The surface that this binder covers on a bacterial DUF2867 domain-containing protein is mostly helical. Tyrosines, leucines and an isoleucine offer nonpolar packing, glycines leave room for side chains to approach the backbone, and arginines add positive charge. The binder is a helical miniprotein of 78 residues.

Target sequence: MANDIAILEATGPGRTIQVPLEQLPAIDEHAIEVDATAEASWNALFPTLVRSFGSRGAHRYAEHVGASVTVAEGDLRHPGGTLPGFTVIRAIEPVMLALAGRHRFAEYAIVFRIDLLPGQRSQVRLETRADFRGRRGRLYRTGVIGTRGHVILVNRMLRAIKRRAETGVNDS

Starting binder sequence: DDDDDDDSFDRFMNAELDLATLFADYIRRRSSGDGGEDALEELIDFVEDARDNDGGDDEDIQAFFQREISFLERLLRQ

The predicted pose of the binder on its target:
Amino acid sequence: MANDIAILEATGPGRTIQVPLEQLPAIDEHAIEVDATAEASWNALFPTLVRSFGSRGAHRYAEHVGASVTVAEGDLRHPGGTLPGFTVIRAIEPVMLALAGRHRFAEYAIVFRIDLLPGQRSQVRLETRADFRGRRGRLYRTGVIGTRGHVILVNRMLRAIKRRAETGVNDS
Amino acid sequence: DDDDDDDSFDRFMNAELDLATLFADYIRRRSSGDGGEDALEELIDFVEDARDNDGGDDEDIQAFFQREISFLERLLRQ
């Protein structure tokens, strides 16, 4: 009774997930070591997210699947900022950034965590969580997750974060 | 692994988004009993074209498109 309502109200505009982030089923987690500081890796997240999820194709997809959020608004560095299909629900610079969303087939989240490594290096982890509902949601999961397209996407995003952090493209 | 592949990334991302969109459309049409098999055949054609045009020489991307084609063909047989 109380948990669903309190969680929705606490996650910001759009009420993008109905359950606590930690209760969404874990799908997988991927990681990459970055030869740059945690702060550089943190700053590299945002242009990578915009490139990956802020495209015209992402807008069309988000609208087509009935995502609760279909536009990019606000500041992604803080809870409440959005991209097509996603809302930032948690941001703890430079340690953790969580984005969540919901559409016709699923309630989902992606969670970036940045670990400090010796020698002014860092590790970026990207965890995917999702709950697919009903027979249509399970079919959608098979076509999107079971064929491992998301794995290619996630690893390319992680490589882009690494590249941006190591080249200093994100000085600000 | 550290190569600059922005164009390859964009092509794969766009193909993946289009695939997901077409697959969502197939699920909707299948559920309403309206043209599901036609939508599935169009989707198979799309993925075969994406494999040939957007997969390049990347083995992981080629394998992904092959898994998707295999999955869609199994659905078509049902």
């Amino acid at each position: 009774m109380a948990n669903d309502i309190a969680i929705l109200e606490a996650t910001g505009p759009g009420r993008t997930i109905q359950v606590p982030l930690e209760q969404l089923p874990a799908i997988d987690e991927h990681a990459i070591e970055v030869d740059a500081t945690a702060e550089a890796s943190w700053n590299a997240l945002f242009p990578t997210l915009v490139r990956s999820f802020g495209s015209r194709g992402a807008h069309r997809y988000a609208e087509h699947v009935g995502a609760s959020v279909t536009v990019a608004e606000g500041d992604l560095r803080h809870p409440g900022g959005t991209l097509p299909g996603f809302t930032v629900i948690r941001a703890i610079e430079p340690v953790m950034l969580a984005l969540a969303g919901r559409h016709r087939f699923a309630e989902y989240a992606i969670v970036f965590r940045i670990d400090l490594l010796p020698g002014q290096r860092s590790q970026v982890r990207l965890e995917t969580r999702a709950d697919f509902r009903g027979r249509r949601g399970r079919l959608y999961r098979t076509g999107v997750i079971g064929t491992r397209g998301h794995v290619i996407l996630v690893n390319r995003m992680l490589r882009a974060i690494k590249r941006r952090a190591e080249t200093g493209v994100n000085d600000s | 692994d550290d190569d600059d592949d922005d164009d390859s990334f964009d092509r794969f991302m766009n193909a993946e988004l289009d695939l997901a969109t077409l697959f969502a459309d197939y699920i909707r049409r299948r559920s309403s009993g309206d043209g599901g098999e036609d939508a599935l055949e169009e989707l198979i054609d799309f993925v075969e074209d994406a494999r040939d045009n957007d997969g390049g020489d990347d083995e992981d991307i080629q394998a992904f498109f092959q898994r998707e084609i295999s999955f869609l063909e199994r659905l078509l047989r049902q």

Every structure and every effect on binding described here comes from computation, not experiment.

At the start, binder helix 1 lays nonpolar side chains against target Y61, L139 and L153, while its aspartates pair with target R51 and R60. Helix 3 covers target T147 through I152. Each variant is built on the running best, initially this starting design.

The first variant combines D18Y in helix 1 with F64N in helix 3, and predicted binding goes down. Binder D18 forms a salt bridge with target R60, and binder F64 rests on target T147, G149 and I152. The variant cannot be placed reliably on the target, so its contacts are unknown. Losing either the charge pair or the ring could be costly, and the starting design stays.

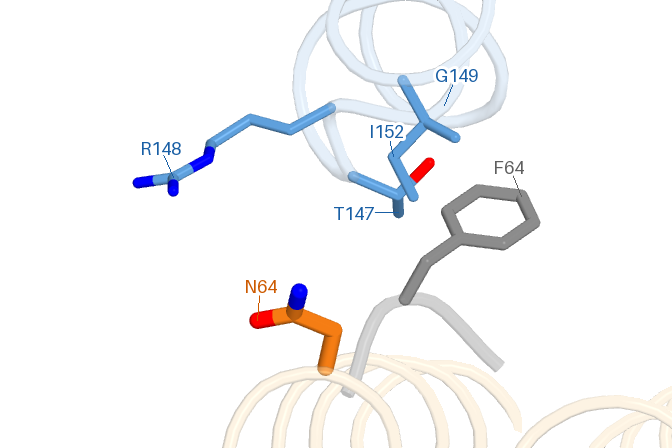
F64N near target T147, R148, G149 and I152, with the variant overlaid on the earlier pose, the old side chain gray, the new one orange and target residues blue. Throughout, dashed lines are the polar contacts of just the one model drawn; some don't hold up in repeat predictions, and the text doesn't count them.

By the model's reckoning, the variant with D6R and T21I, both in helix 1, is a stronger binder than the running best. Isoleucine keeps the threonine's packing and backbone hydrogen bond with target H64, and also reaches target R60 and Y61. Binder position 6, meanwhile, trades a salt bridge with target R51 for a like charge beside it. The wider nonpolar contact plausibly outweighs any repulsion. Both replacements are kept.

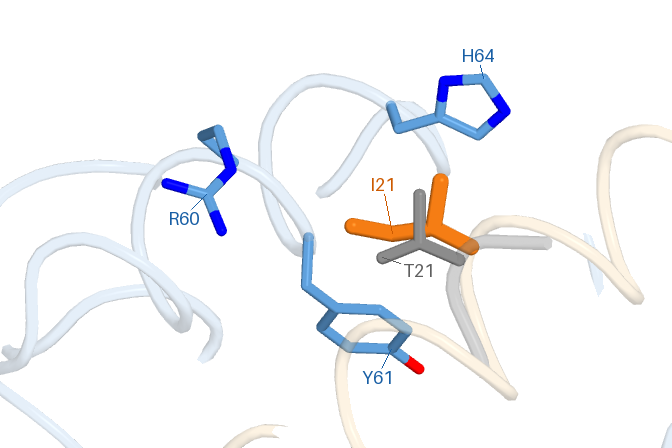
T21I beside target R60, Y61 and H64.

Engineered into helix 3 of the running best, I61Y and R67Y are predicted to loosen binding. Binder Y61 retains the contact with target I152 and adds packing and a hydrogen bond to target R156. Binder Y67 leans on target T147, but lacks the arginine's hydrogen bond to that backbone and its packing against target R148. Those losses may exceed the gains, or the rings may fit poorly. Neither is retained.

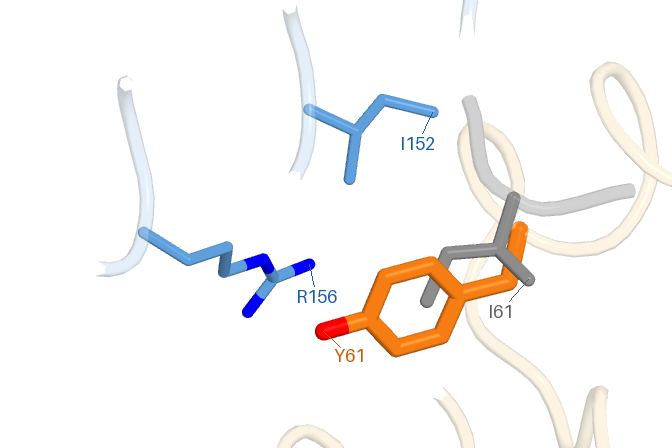
I61Y beside target I152 and R156.

With A20N in helix 1, the complex is expected to form more readily. Alanine and asparagine both sit against target Y61, so the contacts do not explain the gain. A somewhat larger polar side chain may suit the edge of a tyrosine ring. Made alone, this replacement earns the credit and joins the running best.

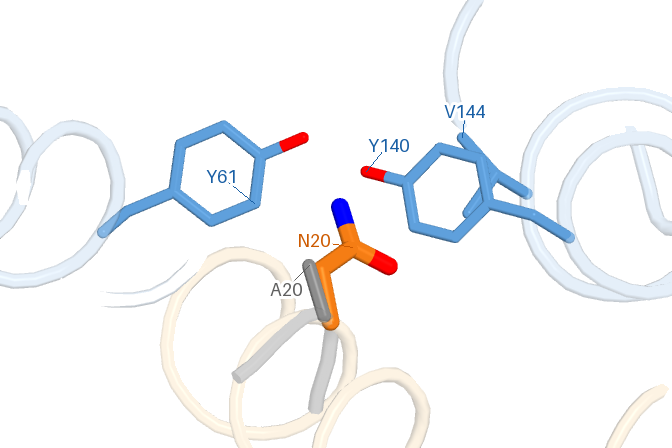
A20N with target Y61, Y140 and V144.

Against the running best, F9L in helix 1 with R67E in helix 3 is predicted to leave a poorer binder. Binder F9 spans target L153 and R156, whereas the smaller leucine reaches only R156. Binder E67 turns a like-charge approach to target R148 into a salt bridge, but gives up the hydrogen bond to the target T147 backbone. Matching charges apparently cannot repay these losses, and the pair is dropped.

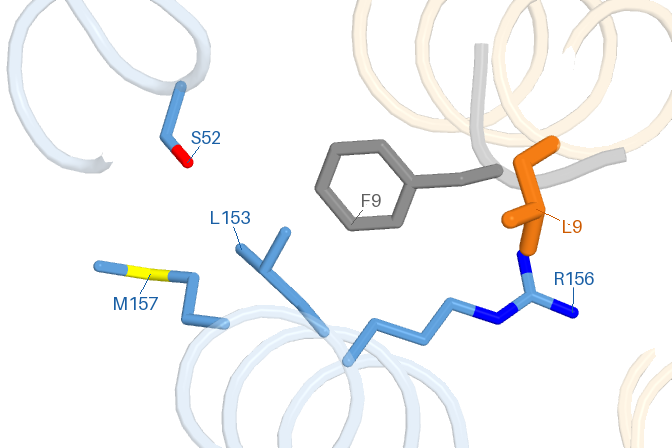
F9L among target S52, L153, R156 and M157.

With L17F in helix 1 and D60E in helix 3, computed binding goes up. Phenylalanine covers target G57, A58 and Y61 just as leucine does, though a flat ring may lie better over such small residues. Binder D60 only grazes target I152, while the longer glutamate packs against it and forms salt bridges with target R156 and R159. Binder R6 also gains a backbone hydrogen bond to target R51, and binder F9 picks up target R51 and S52. Either replacement could be responsible, and both carry forward.

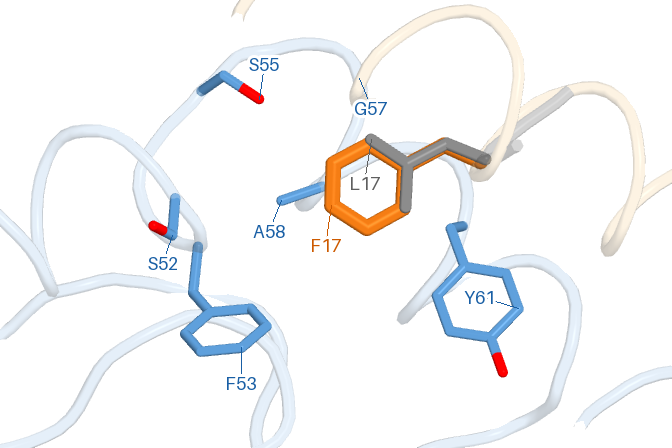
L17F with nearby target residues, including G57, A58 and Y61.

The model rates the variant with E16F in helix 1 and F64Y in helix 3 a stronger binder than the running best. Binder E16 hardly reaches target G149 and H150, but phenylalanine settles onto target G149 and L153, a nonpolar patch that probably suits a ring better than a carboxylate. Tyrosine at binder position 64 keeps target R148, G149 and I152 and adds T147, while binder L75 regains target L139. The running best takes both replacements.

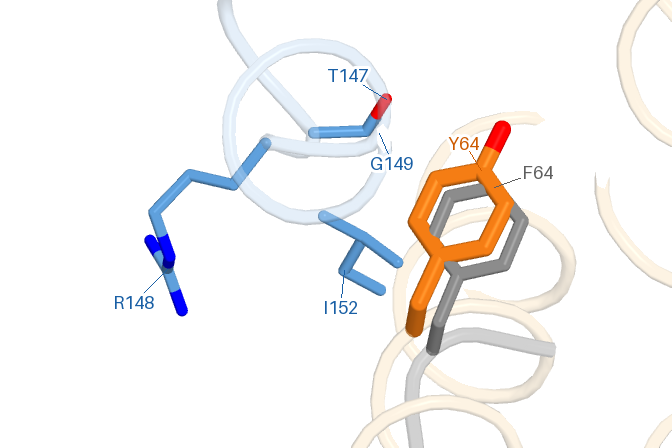
F64Y against target T147, R148, G149 and I152.

Introduced into helix 3, E68V is predicted to leave binding about the same. Valine still packs against target T147 but cannot make the glutamate's hydrogen bond to it. That bond may be worth little, since water competes for surface polar groups. The binder keeps E68.

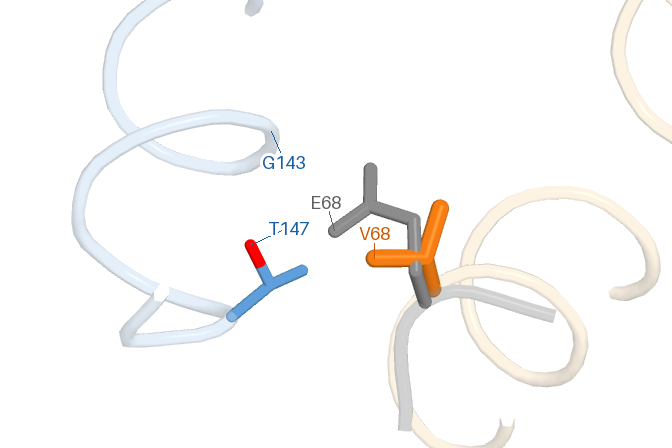
E68V beside target G143 and T147.

With F12N and F17M in helix 1, the modelled complex forms far less readily. Binder F12 covers target I152 and L153, whereas asparagine leaves both and merely brushes target R156. Methionine at binder position 17 keeps the same partners as the ring it replaces. Lost hydrophobic packing at position 12 is thus the likelier cause, although the pairing prevents a firm assignment. Both are discarded.

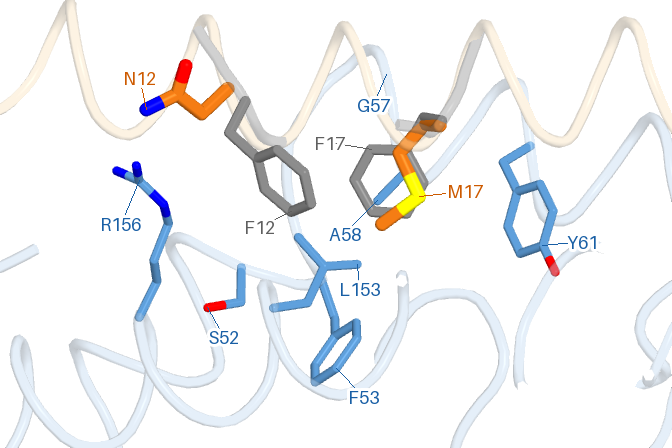
F17M and F12N with target residues including G57, A58, Y61, L153 and R156.

Compared with the running best, F17L with Y64H is expected to give a poorer binder. Leucine still touches target G57, A58 and Y61. Histidine gains a hydrogen bond to the target G149 backbone but lets go of target R148. Packing also shifts along helix 1: binder F12 and F16 lose target L153, while binder F9 gains it and leaves target S52. The larger rings may help seat the whole binder, and they stay.

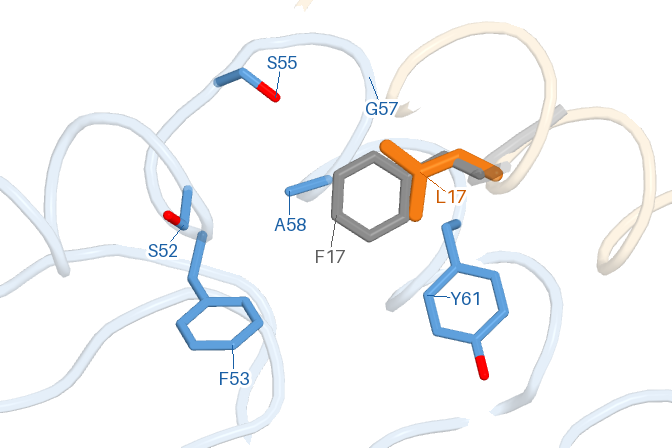
F17L with nearby target residues, including G57, A58 and Y61.

With D1N, in the loop at the binder's amino terminus, predicted binding essentially stays put. Neither side chain makes lasting contact with the target, which probably explains why removing the charge matters so little. The running best is unchanged.

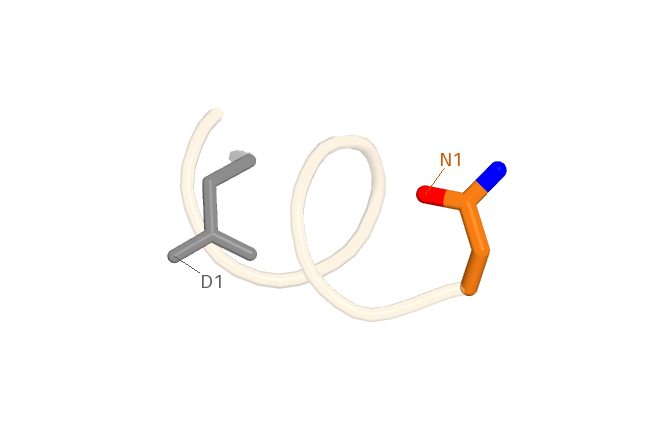
D1N with the old binder overlaid on the new pose and no target residue near enough to draw.

By the model's estimate, the variant with D58I, in the loop before helix 3, is about as good a binder as the running best. Isoleucine only skims target R156, and the salt bridges to that arginine from binder D58 and E60 both disappear. Binder D5 gains a backbone hydrogen bond to it. Either this compensates or the bridges contribute little. The aspartate stays.

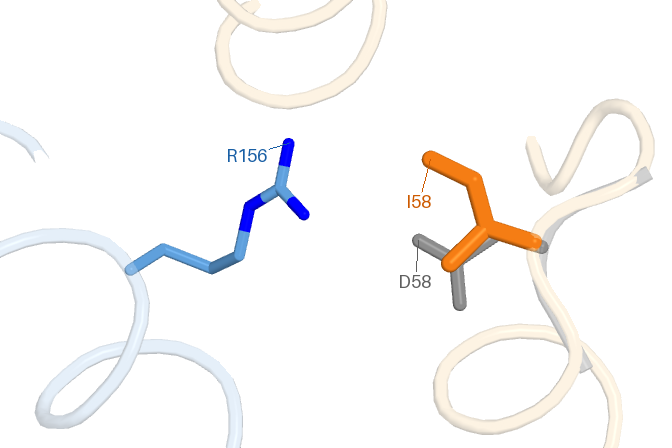
D58I beside target R156.

Built into helix 1, M13S and N20F loosen modelled binding. Binder M13 lies against target S52 and L153, while the short serine scarcely reaches L153. Phenylalanine at binder position 20 keeps target Y61 and adds V144, and binder E60 loses its bridge to target R156. A gap at position 13, excess bulk at position 20, or both could explain the decline. Neither replacement is adopted.

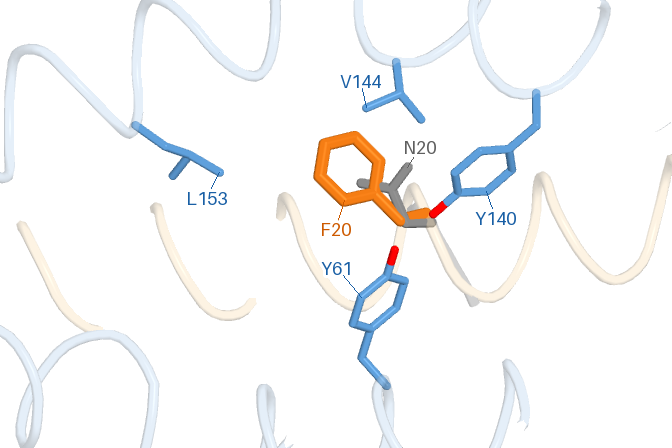
N20F among target Y61, Y140, V144 and L153.

With R6E in helix 1 and V47A in helix 2, the complex is predicted to form about as readily. Glutamate restores a salt bridge with target R51, and binder position 47 has no persistent target contact in either form. Unless the two effects cancel, charge at position 6 matters little, which hints that T21I supplies the earlier gain. The running best stands.

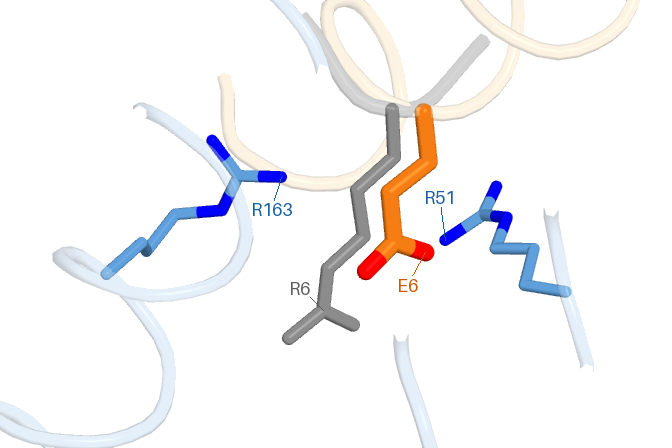
R6E with target R51 and R163.

Against the running best, Y64N and R67N in helix 3 are predicted to leave a far poorer binder. Binder Y64 stretches across target T147, R148, G149 and I152, whereas asparagine packs only against I152, though it hydrogen-bonds to the T147 backbone. Binder N67 loses the arginine's bond to that backbone and its contact with target R148, and binder E60 loses its bridge to target R156. Two short amides seem unable to cover this patch, and the variant is set aside.

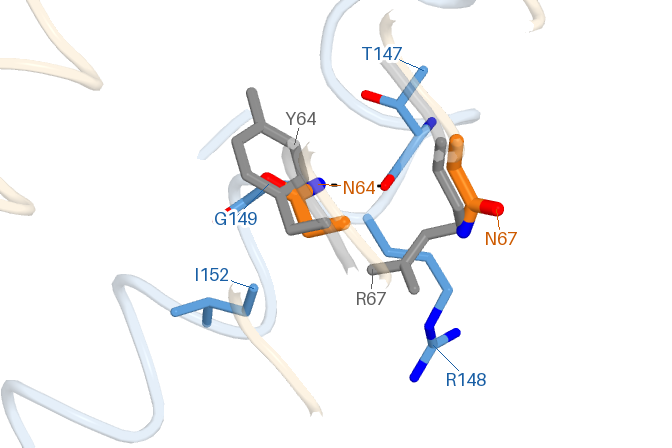
Y64N and R67N near target T147, R148, G149 and I152.

With A15I and F23L in helix 1, computed binding goes up. Binder position 15 has no stable target contact before or after. Leucine at position 23 keeps target Y140 and G143 but releases L139, which binder F71 now touches, and binder E60 loses its bridge to target R156. The helices may share the surface more comfortably, but the contacts give no clear explanation. Both replacements are kept.

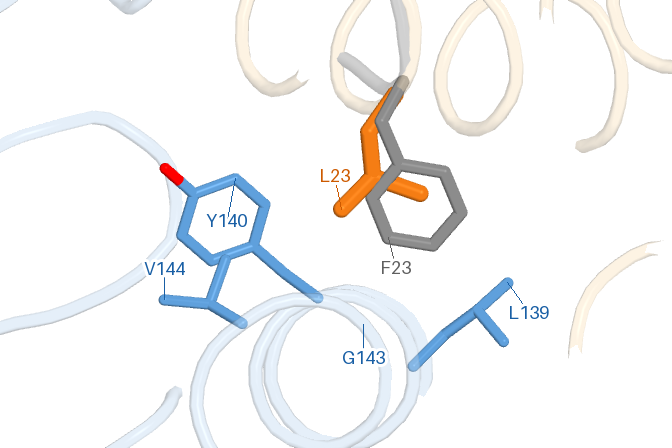
F23L among target L139, Y140, G143 and V144.

The overall best design carries D6R, A15I, E16F, L17F, A20N, T21I, F23L, D60E and F64Y. It is predicted to bind far better than the start, with a confidently modelled interface.

Final binder sequence: DDDDDRDSFDRFMNIFFDLNILLADYIRRRSSGDGGEDALEELIDFVEDARDNDGGDDEEIQAYFQREISFLERLLRQ

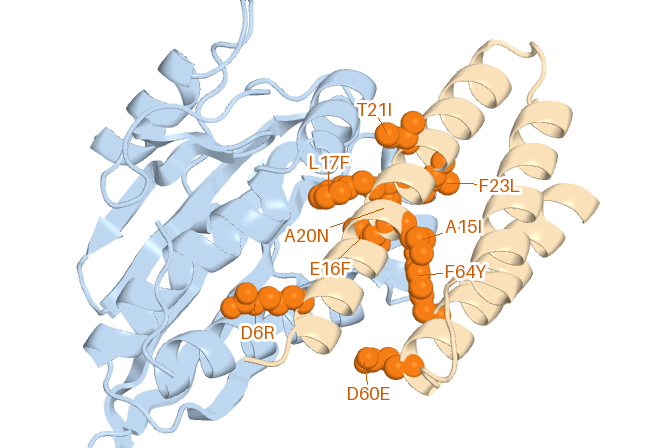
The whole final complex, with the target pale blue, the binder pale orange and side chains that differ from the start as orange spheres.

For this target, the predictions favor a broad nonpolar face on binder helix 1. Phenylalanines at 9, 12 and 16 and methionine at 13 cover the region around target L153. Phenylalanine at 17, asparagine at 20 and isoleucine at 21 surround target Y61, and leucine suffices at 23. On helix 3, they favor a large aromatic at 64 over target G149 and I152, with arginine at 67 reaching the target T147 backbone. Of the gains, only A20N is isolated, so the other preferences are inferred from pairs.

The main thing to avoid is a short polar side chain at binder position 12, 13 or 64. Charge at binder positions 1, 6, 58 and 68 appears negotiable. Despite the target's many arginines, predicted binding seems to depend more on covering its nonpolar surface than on adding salt bridges.